Client: The target is an ABM domain-containing protein from Actinomycetes: MTNSTSAAVPNTPVVPDVDVPVTVINTMSVPAAQRDLFLQRWRDSAQYMAAAPGFRRTRMFQAVGEAAEAVFVNVGDWDSGTSLRNALGTPEWRELTLRIQNDLDLTARPMIYHLALELAPGDVLSR

The starting binder is a nanobody, numbered sequentially along its chain: QVQLQESGGGLVQAGGSLRLSCAASGQDVSNYDMGWFRQAPGKEREFVALITSSGDSPYYADSVQGRFTISRDNAETTVYLQMNSLKPEDTAVYYCAALPAAEYSLIGAPAYWGQGTQVTVSS

This is the structural model for those sequences.
């Protein structure tokens, strides 16, 4: 996304200030030549997140196959929307995100979720 | 489109003071946090100071705590960095940035940068 046509409000979802678990799912792509740098910068962000209060876990998935772009999905689980919002509001996080923006031709489409359904082997869904 | 313009840089002797200004134009940045970053020759850009969109919550890098003060005006269109007790180690290009507020700051949220202003502190 460029800033040339944007209003002053960012084009990413608002992280809700709620005391219930949230999951961030962020679909991202970079030019294939930037794959290694992307993963390096994401590791820095993941290290920060791992130390933040309320962080549960994060998983990075890389799309299979070869293409001009490297495509990833990150799934991050947090104890609450409030805890995620607090982690995002620090100067350290701001520096990390600015470095990502400056170093990479990143396209990212994050969204915030609540768990709606989960089924594991042996589970039976109720009527 | 947001445009940021820094001013107030220059040459100052160690122990002196400078006041940097950053004016935002184009679009309203009232919902953005505003910050200052700096880059010395041969080093990566580093965080200096941040003030939230409300103006109530300033944050500082350890290296400048107690010497620098960030503030913003009531219209939230100009951000200031008062730099006191300057040291040669403060020599850098200083950049103003408009950063998404915390509730928007997932990776993918855009930030805006100024062109930078040179601060040189002589011994």
């Amino acid at each position: 996304m460029t800033n040339s046509t944007s209003a002053a409000v960012p084009n990413t979802p608002v992280v809700p200030d709620v005391d219930v678990p949230v999951t961030v799912i962020n679909t991202m792509s970079v030019p294939a030549a930037q794959r290694d740098l992307f993963l390096q910068r994401w590791r820095d962000s993941a290290q920060y997140m791992a130390a933040a209060p309320g962080f549960r876990r994060t998983r990075m998935f890389q799309a299979v196959g070869e293409a001009a772009e490297a495509v990833f999905v990150n799934v991050g689980d947090w104890d609450s929307g409030t805890s995620l919002r607090n982690a995002l509001g620090t100067p350290e996080w701001r520096e990390l995100t600015l470095r990502i923006q400056n170093d990479l031709d990143l396209t990212a489409r994050p969204m915030i979720y609540h768990l709606a359904l989960e089924l594991a082997p042996g589970d039976v869904l109720s009527r | 489109q947001v445009q940021l313009q820094e001013s107030g840089g220059g040459l100052v002797q160690a122990g002196g003071s400078l006041r940097l200004s950053c004016a935002a134009s184009g679009q309203d940045v009232s919902n953005y946090d505003m910050g200052w970053f700096r880059q010395a020759p041969g080093k990566e850009r580093e965080f200096v100071a941040l003030i939230t969109s409300s103006g109530d919550s300033p944050y500082y890098a350890d290296s400048v705590q107690g010497r620098f003060t960030i503030s913003r005006d009531n219209a939230e269109t100009t951000v200031y960095l008062q730099m006191n007790s300057l040291k040669p180690e403060d020599t850098a290009v200083y950049y103003c940035a408009a950063l998404p507020a915390a509730e928007y700051s997932l990776i993918g949220a855009p930030a805006y940068w100024g062109q930078g202003t040179q601060v040189t502190v002589s011994s």

Consultant: Every structure and binding effect here is a computed prediction, plausible perhaps, but not measured.

Client: Do Gln27His and Asp33Tyr, in the binder's CDR1, improve binding? Gln27 grazes target Ala7, and Asp33 forms a salt bridge with target Arg94.

Consultant: No, predicted binding is far worse, and no reliable pose emerges. Losing the charge pair may matter, but the two replacements can't be separated.

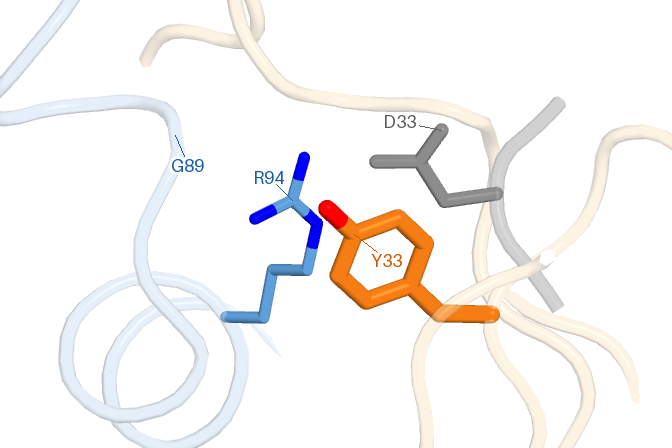
Asp33Tyr near target Gly89 and Arg94, with the old side chain gray, the new one orange and target residues blue. Throughout, dashed lines are the polar contacts of just the one model drawn; the discussion ignores those that don't recur across predictions.

Client: How would Asp28Val with Asp33Gln change the interaction? Asp28 brushes target Ala8, while Asp33 has that salt bridge.

Consultant: It would be expected to weaken it. Val28 finds no lasting contact, and Gln33 only skims target Arg94, probably because a neutral amide attracts arginine less than a carboxylate does.

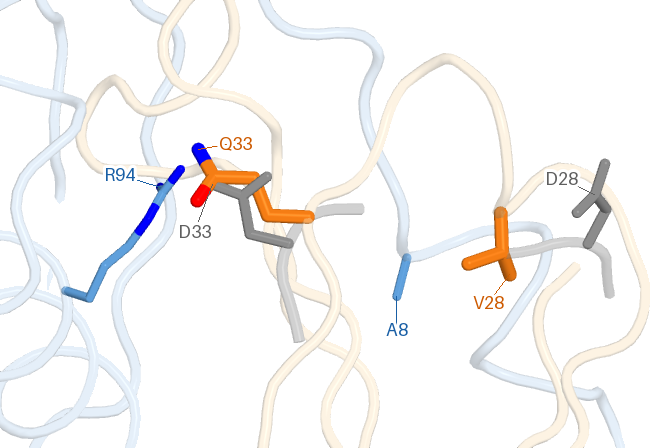
Asp33Gln and Asp28Val with target Ala8 and Arg94.

Client: Summarise the consequence of Pro100Ala with Tyr104Val in CDR3. Pro100 rests on target Pro10, and Tyr104 on target Val9, Pro10 and Val14. Their backbones hydrogen-bond to target Arg94 and Thr12, respectively.

Consultant: Greatly reduced predicted binding, with no dependable pose. Both side chains shrink, which may leave this nonpolar stretch poorly covered.

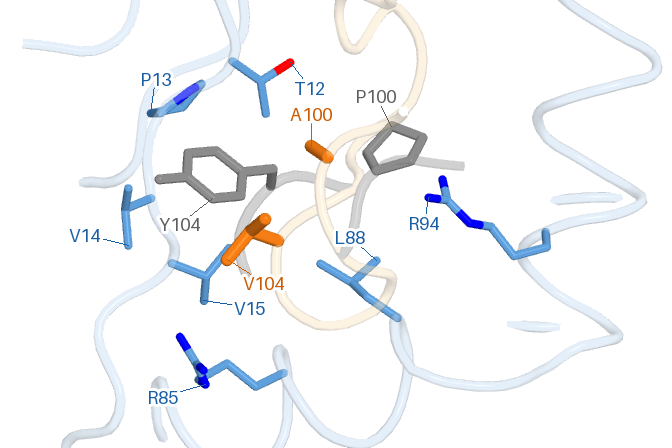
Tyr104Val and Pro100Ala with target residues including Thr12, Val14 and Arg94.

Client: In which direction does Tyr104Trp alone push binding?

Consultant: Downward, in the prediction. Trp104 keeps the backbone bond and lies against target Thr12 and Val14, but leaves Val9 and Pro10. The larger ring seemingly fits less well.

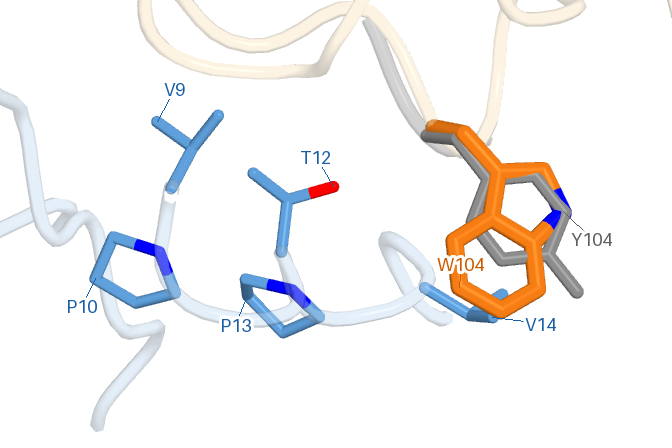
Tyr104Trp with target Val9, Pro10, Thr12, Pro13 and Val14.

Client: Does Tyr104Pro with Gly108Ala help? Binder Gly108 lightly touches target Thr12 and Ala108.

Consultant: No, modelled binding falls sharply, and the binder has no convincing placement. Proline removes the aromatic ring and backbone NH, while alanine restricts flexibility; either could distort the loop.

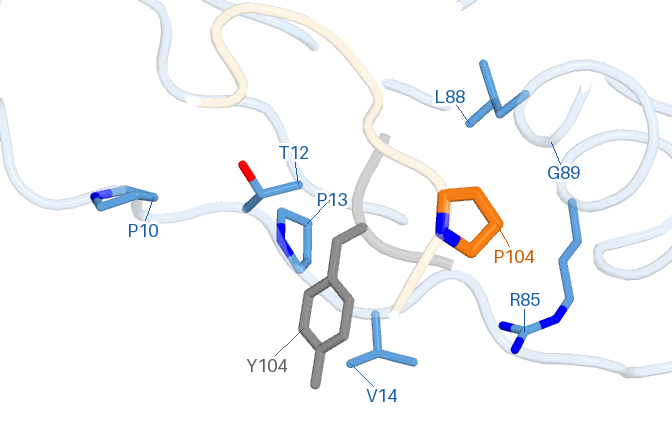
Tyr104Pro with target residues including Pro10, Val14 and Arg85.

Client: How would Ala101Pro with Pro110Arg change things? In CDR3, Ala101 just reaches target Arg94, and Pro110 skims target Pro10 and Gln101.

Consultant: They would greatly strengthen predicted binding, so this variant becomes the template for further replacements. Pro101 still only grazes target Arg94, while Arg110 makes a backbone hydrogen bond to target Asn11. Binder Asp28 gains backbone bonds with target Ser6 and Ala8, and Tyr104 meets target Pro13. A better loop shape could be responsible, though neither replacement can take sole credit.

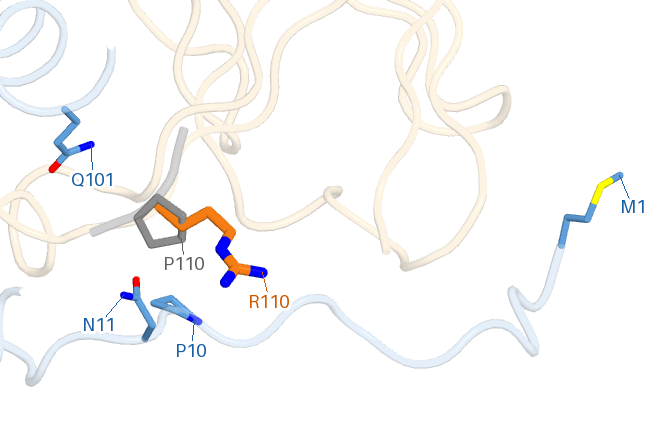
Pro110Arg with target Met1, Pro10, Asn11 and Gln101.

Client: Summarise the effect of Tyr104Leu. The tyrosine now lies against target Pro10, Pro13 and Val14.

Consultant: Reduced binding is predicted. Leu104 keeps most contacts but misses target Pro13, and binder Tyr32 leaves target Pro10. With tryptophan also worse, tyrosine's shape or hydroxyl seems to matter beyond hydrophobicity.

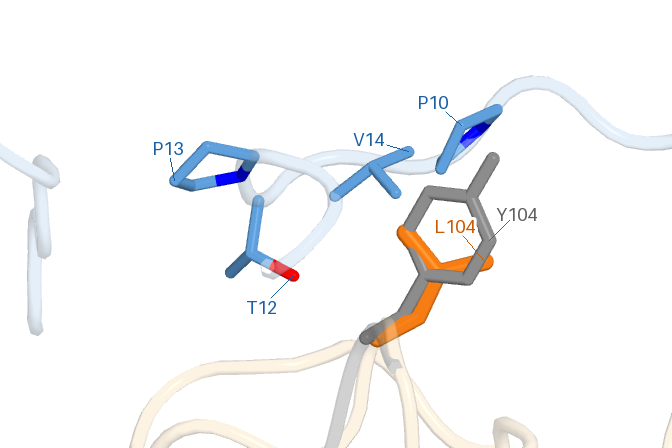
Tyr104Leu with target Pro10, Thr12, Pro13 and Val14.

Client: Which way does Leu99Phe push binding? This CDR3 leucine leans on target Arg94.

Consultant: Steeply downward, as modelled. Phe99 touches both Arg94 and Leu98 on the target, but binder Asp28 loses its backbone bonds and Tyr32 loses target Pro10. Extra bulk here may pull CDR1 away.

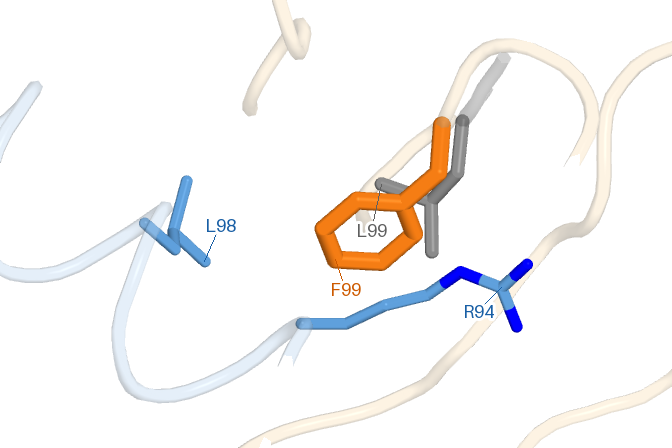
Leu99Phe with target Arg94 and Leu98.

Client: Does Ala109Gly in CDR3 improve binding? Ala109 sits against target Thr12, and its backbone bonds to target Gln101.

Consultant: Yes, predicted binding goes up, and this becomes the template. The binder repositions, with Gly109 pairing backbone to backbone with Ala108 in a target strand. Framework Phe37 and Arg45 engage target Asn102, although Asp28's backbone bonds and Tyr32's contact with target Ala8 go. Lacking a side chain probably lets glycine approach the strand.

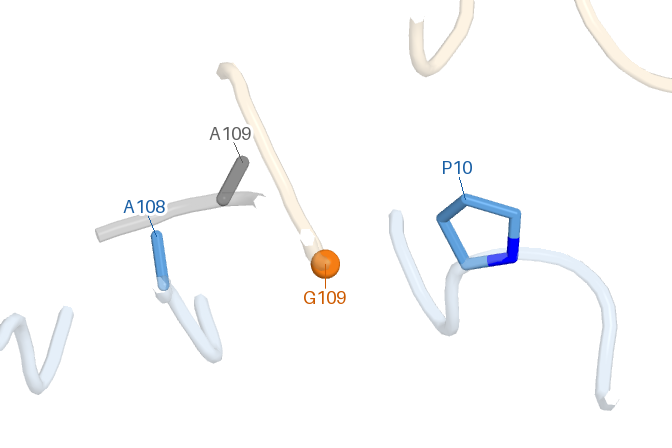
Ala109Gly with target Pro10 and Ala108.

Client: How would Tyr32Ile in CDR1 alter the interaction? The ring rests on target Pro10.

Consultant: It would weaken it greatly, by prediction. Ile32 touches target Val9 instead. Despite gains elsewhere, binder Arg45 loses contacts with target Asn102, and Leu50 leaves target Leu98. Tyrosine may help hold the whole binder in position.

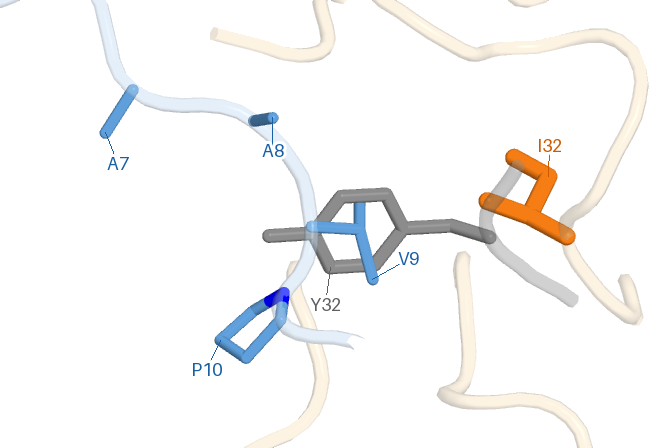
Tyr32Ile with target Ala7, Ala8, Val9 and Pro10.

Client: Sum up Tyr59His in CDR2. Tyr59 lies against target Arg94 and Leu98 and hydrogen-bonds to Glu95 beside them.

Consultant: Much reduced computed binding. His59 has no stable contact, and the binder shifts, trading its hold on target Asn102 for the starting salt bridges. Histidine may be too short to reach this helix.

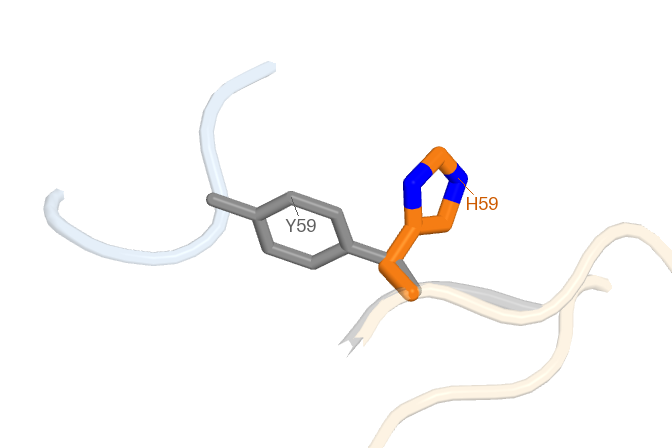
Tyr59His, with no target residue near enough to draw.

Client: In which direction does Arg110Tyr move binding? Arg110 now only brushes target Leu106 and Thr107.

Consultant: Far downward in the prediction, leaving no trustworthy pose. Those faint contacts don't explain so large a loss.

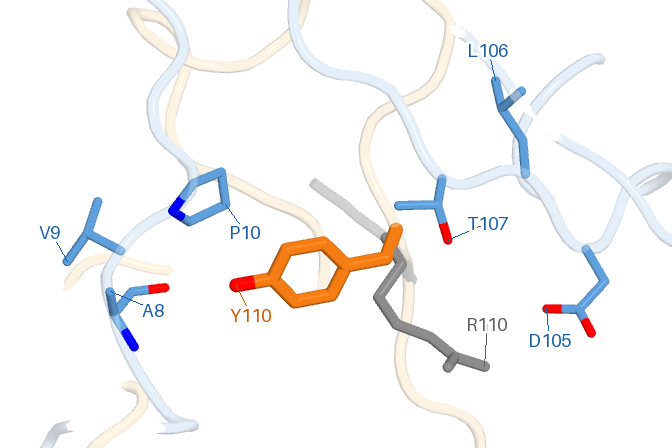
Arg110Tyr with target residues including Pro10, Asp105, Leu106 and Thr107.

Client: Does Leu99Tyr make it bind better? In this template, Leu99 contacts target Gln101.

Consultant: No, it is predicted to bind far worse. Tyr99 settles on target Arg94 and Leu98 as the pose moves, and framework contacts with target Asn102 are lost. As with phenylalanine, an aromatic ring appears too bulky.

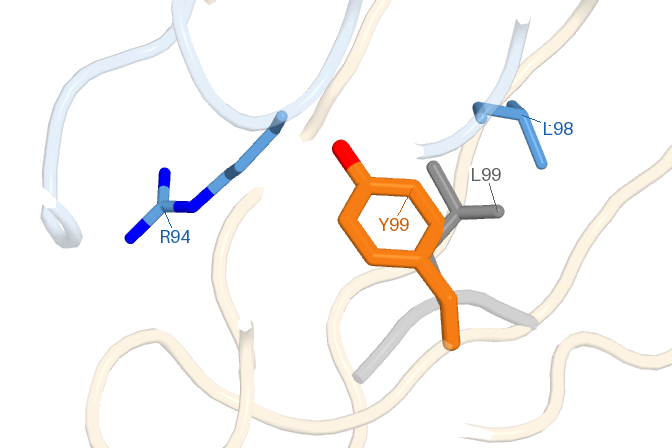
Leu99Tyr with target Arg94 and Leu98.

Client: How would Tyr32Phe affect the interaction, given that tyrosine's contact with target Pro10?

Consultant: It would weaken modelled binding substantially. Phe32 makes no persistent contact, the binder shifts, and Arg45 loses hydrogen bonds to target Asn102. Only a hydroxyl is removed, so that group seems important, though the template's contacts don't show why.

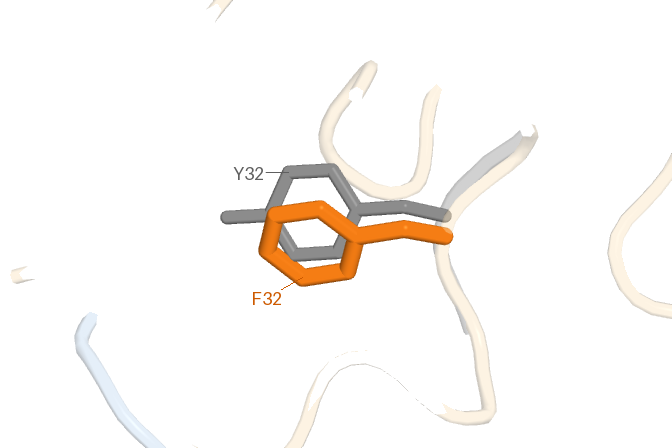
Tyr32Phe, with no target residue within drawing distance.

Client: Summarise the consequence of Gly55Asp, at a CDR2 position with no consistent target contact.

Consultant: Enhanced predicted binding, making this the template. Asp55 doesn't engage the target either, so the benefit is presumably indirect. Binder Tyr59 gives up target Glu95 and Leu98 for a hydrogen bond to Arg94, Ile107 reaches target Leu106, and Gly108 pairs with the backbone of target Asn11.

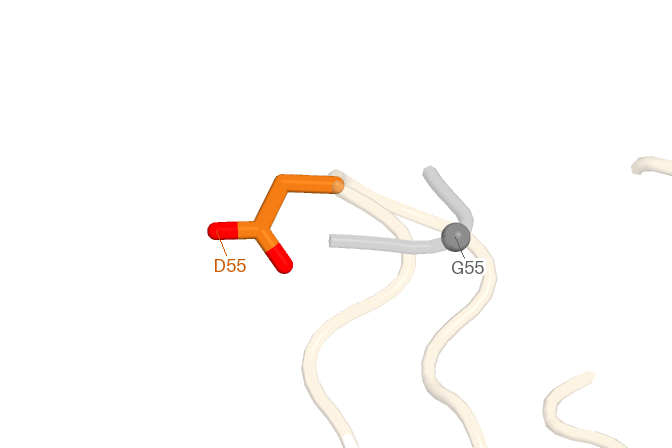
Gly55Asp, with no target residue close enough to show.

Client: Which way do Tyr32Lys and Gly109Asn push binding? Tyr32 now touches target Ala8 and Pro10 and bonds to Ala8's backbone, while Gly109 pairs with target Ala108.

Consultant: Sharply downward, as computed. Lys32 finds no steady partner, and Asn109 contacts target Thr12 and Gln101, as alanine did. The pose moves, losing contacts with target Asn102. A side chain at 109 may favor the earlier arrangement, but either replacement could cause the drop.

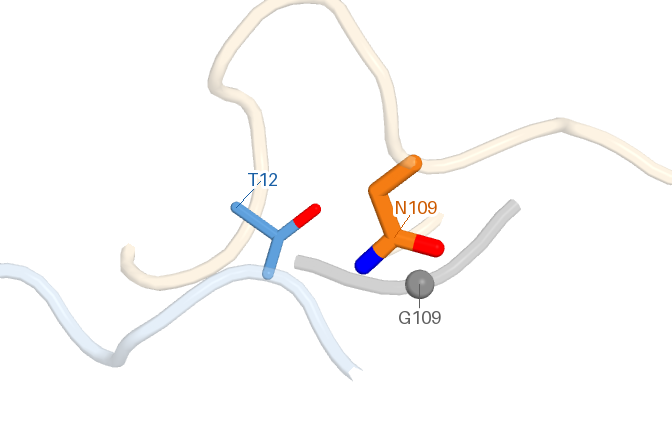
Gly109Asn with target Thr12.

Client: Which design comes out best overall?

Consultant: The one carrying Gly55Asp, Ala101Pro, Ala109Gly and Pro110Arg. Its interface is confidently modelled, and its predicted binding is far better than the starting design's: QVQLQESGGGLVQAGGSLRLSCAASGQDVSNYDMGWFRQAPGKEREFVALITSSDDSPYYADSVQGRFTISRDNAETTVYLQMNSLKPEDTAVYYCAALPPAEYSLIGGRAYWGQGTQVTVSS

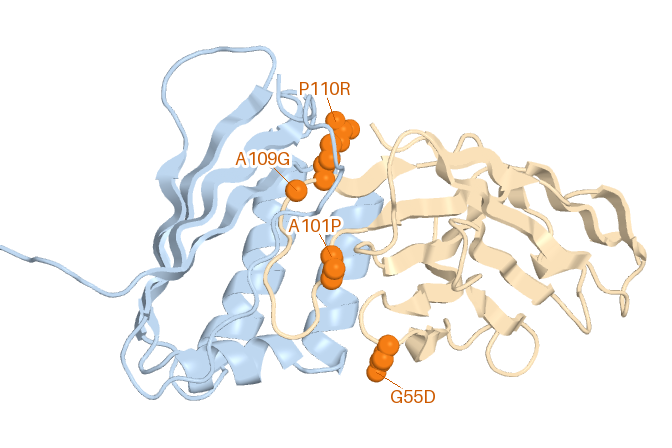
The whole final complex, with the target pale blue, the binder pale orange and side chains that differ from the start as orange spheres.

Client: What does this target want from a binder?

Consultant: The predictions favor a CDR3 combining nonpolar packing with backbone hydrogen bonds. Binder Leu106 nestles among target Val24, Leu88, Trp93 and Pro110, and Ile107 lies against target Thr97, Ile100 and Gln101, though neither is varied here. Glycines at binder positions 108 and 109 pair with the target's backbone. Tyrosine is preferred at 104, finally sitting by target Arg85 and Gly89, and leucine at 99. Pro101 and Arg110 are favored as a pair.

Outside CDR3, they favor Tyr32 against target Ala8 and Pro10, Tyr59 against target Arg94, and Asp55 despite its lack of contact. Binder Phe47 and Leu50 cover target Leu98, while Phe37, Arg45 and Trp113 surround target Asn102.

They argue against replacing those three tyrosines, putting aromatic rings at 99 or using tyrosine at 110. Variants lacking Asp33 fare worse in the starting design, but regaining its salt bridge later doesn't rescue predicted binding when the hold on target Asn102 loosens.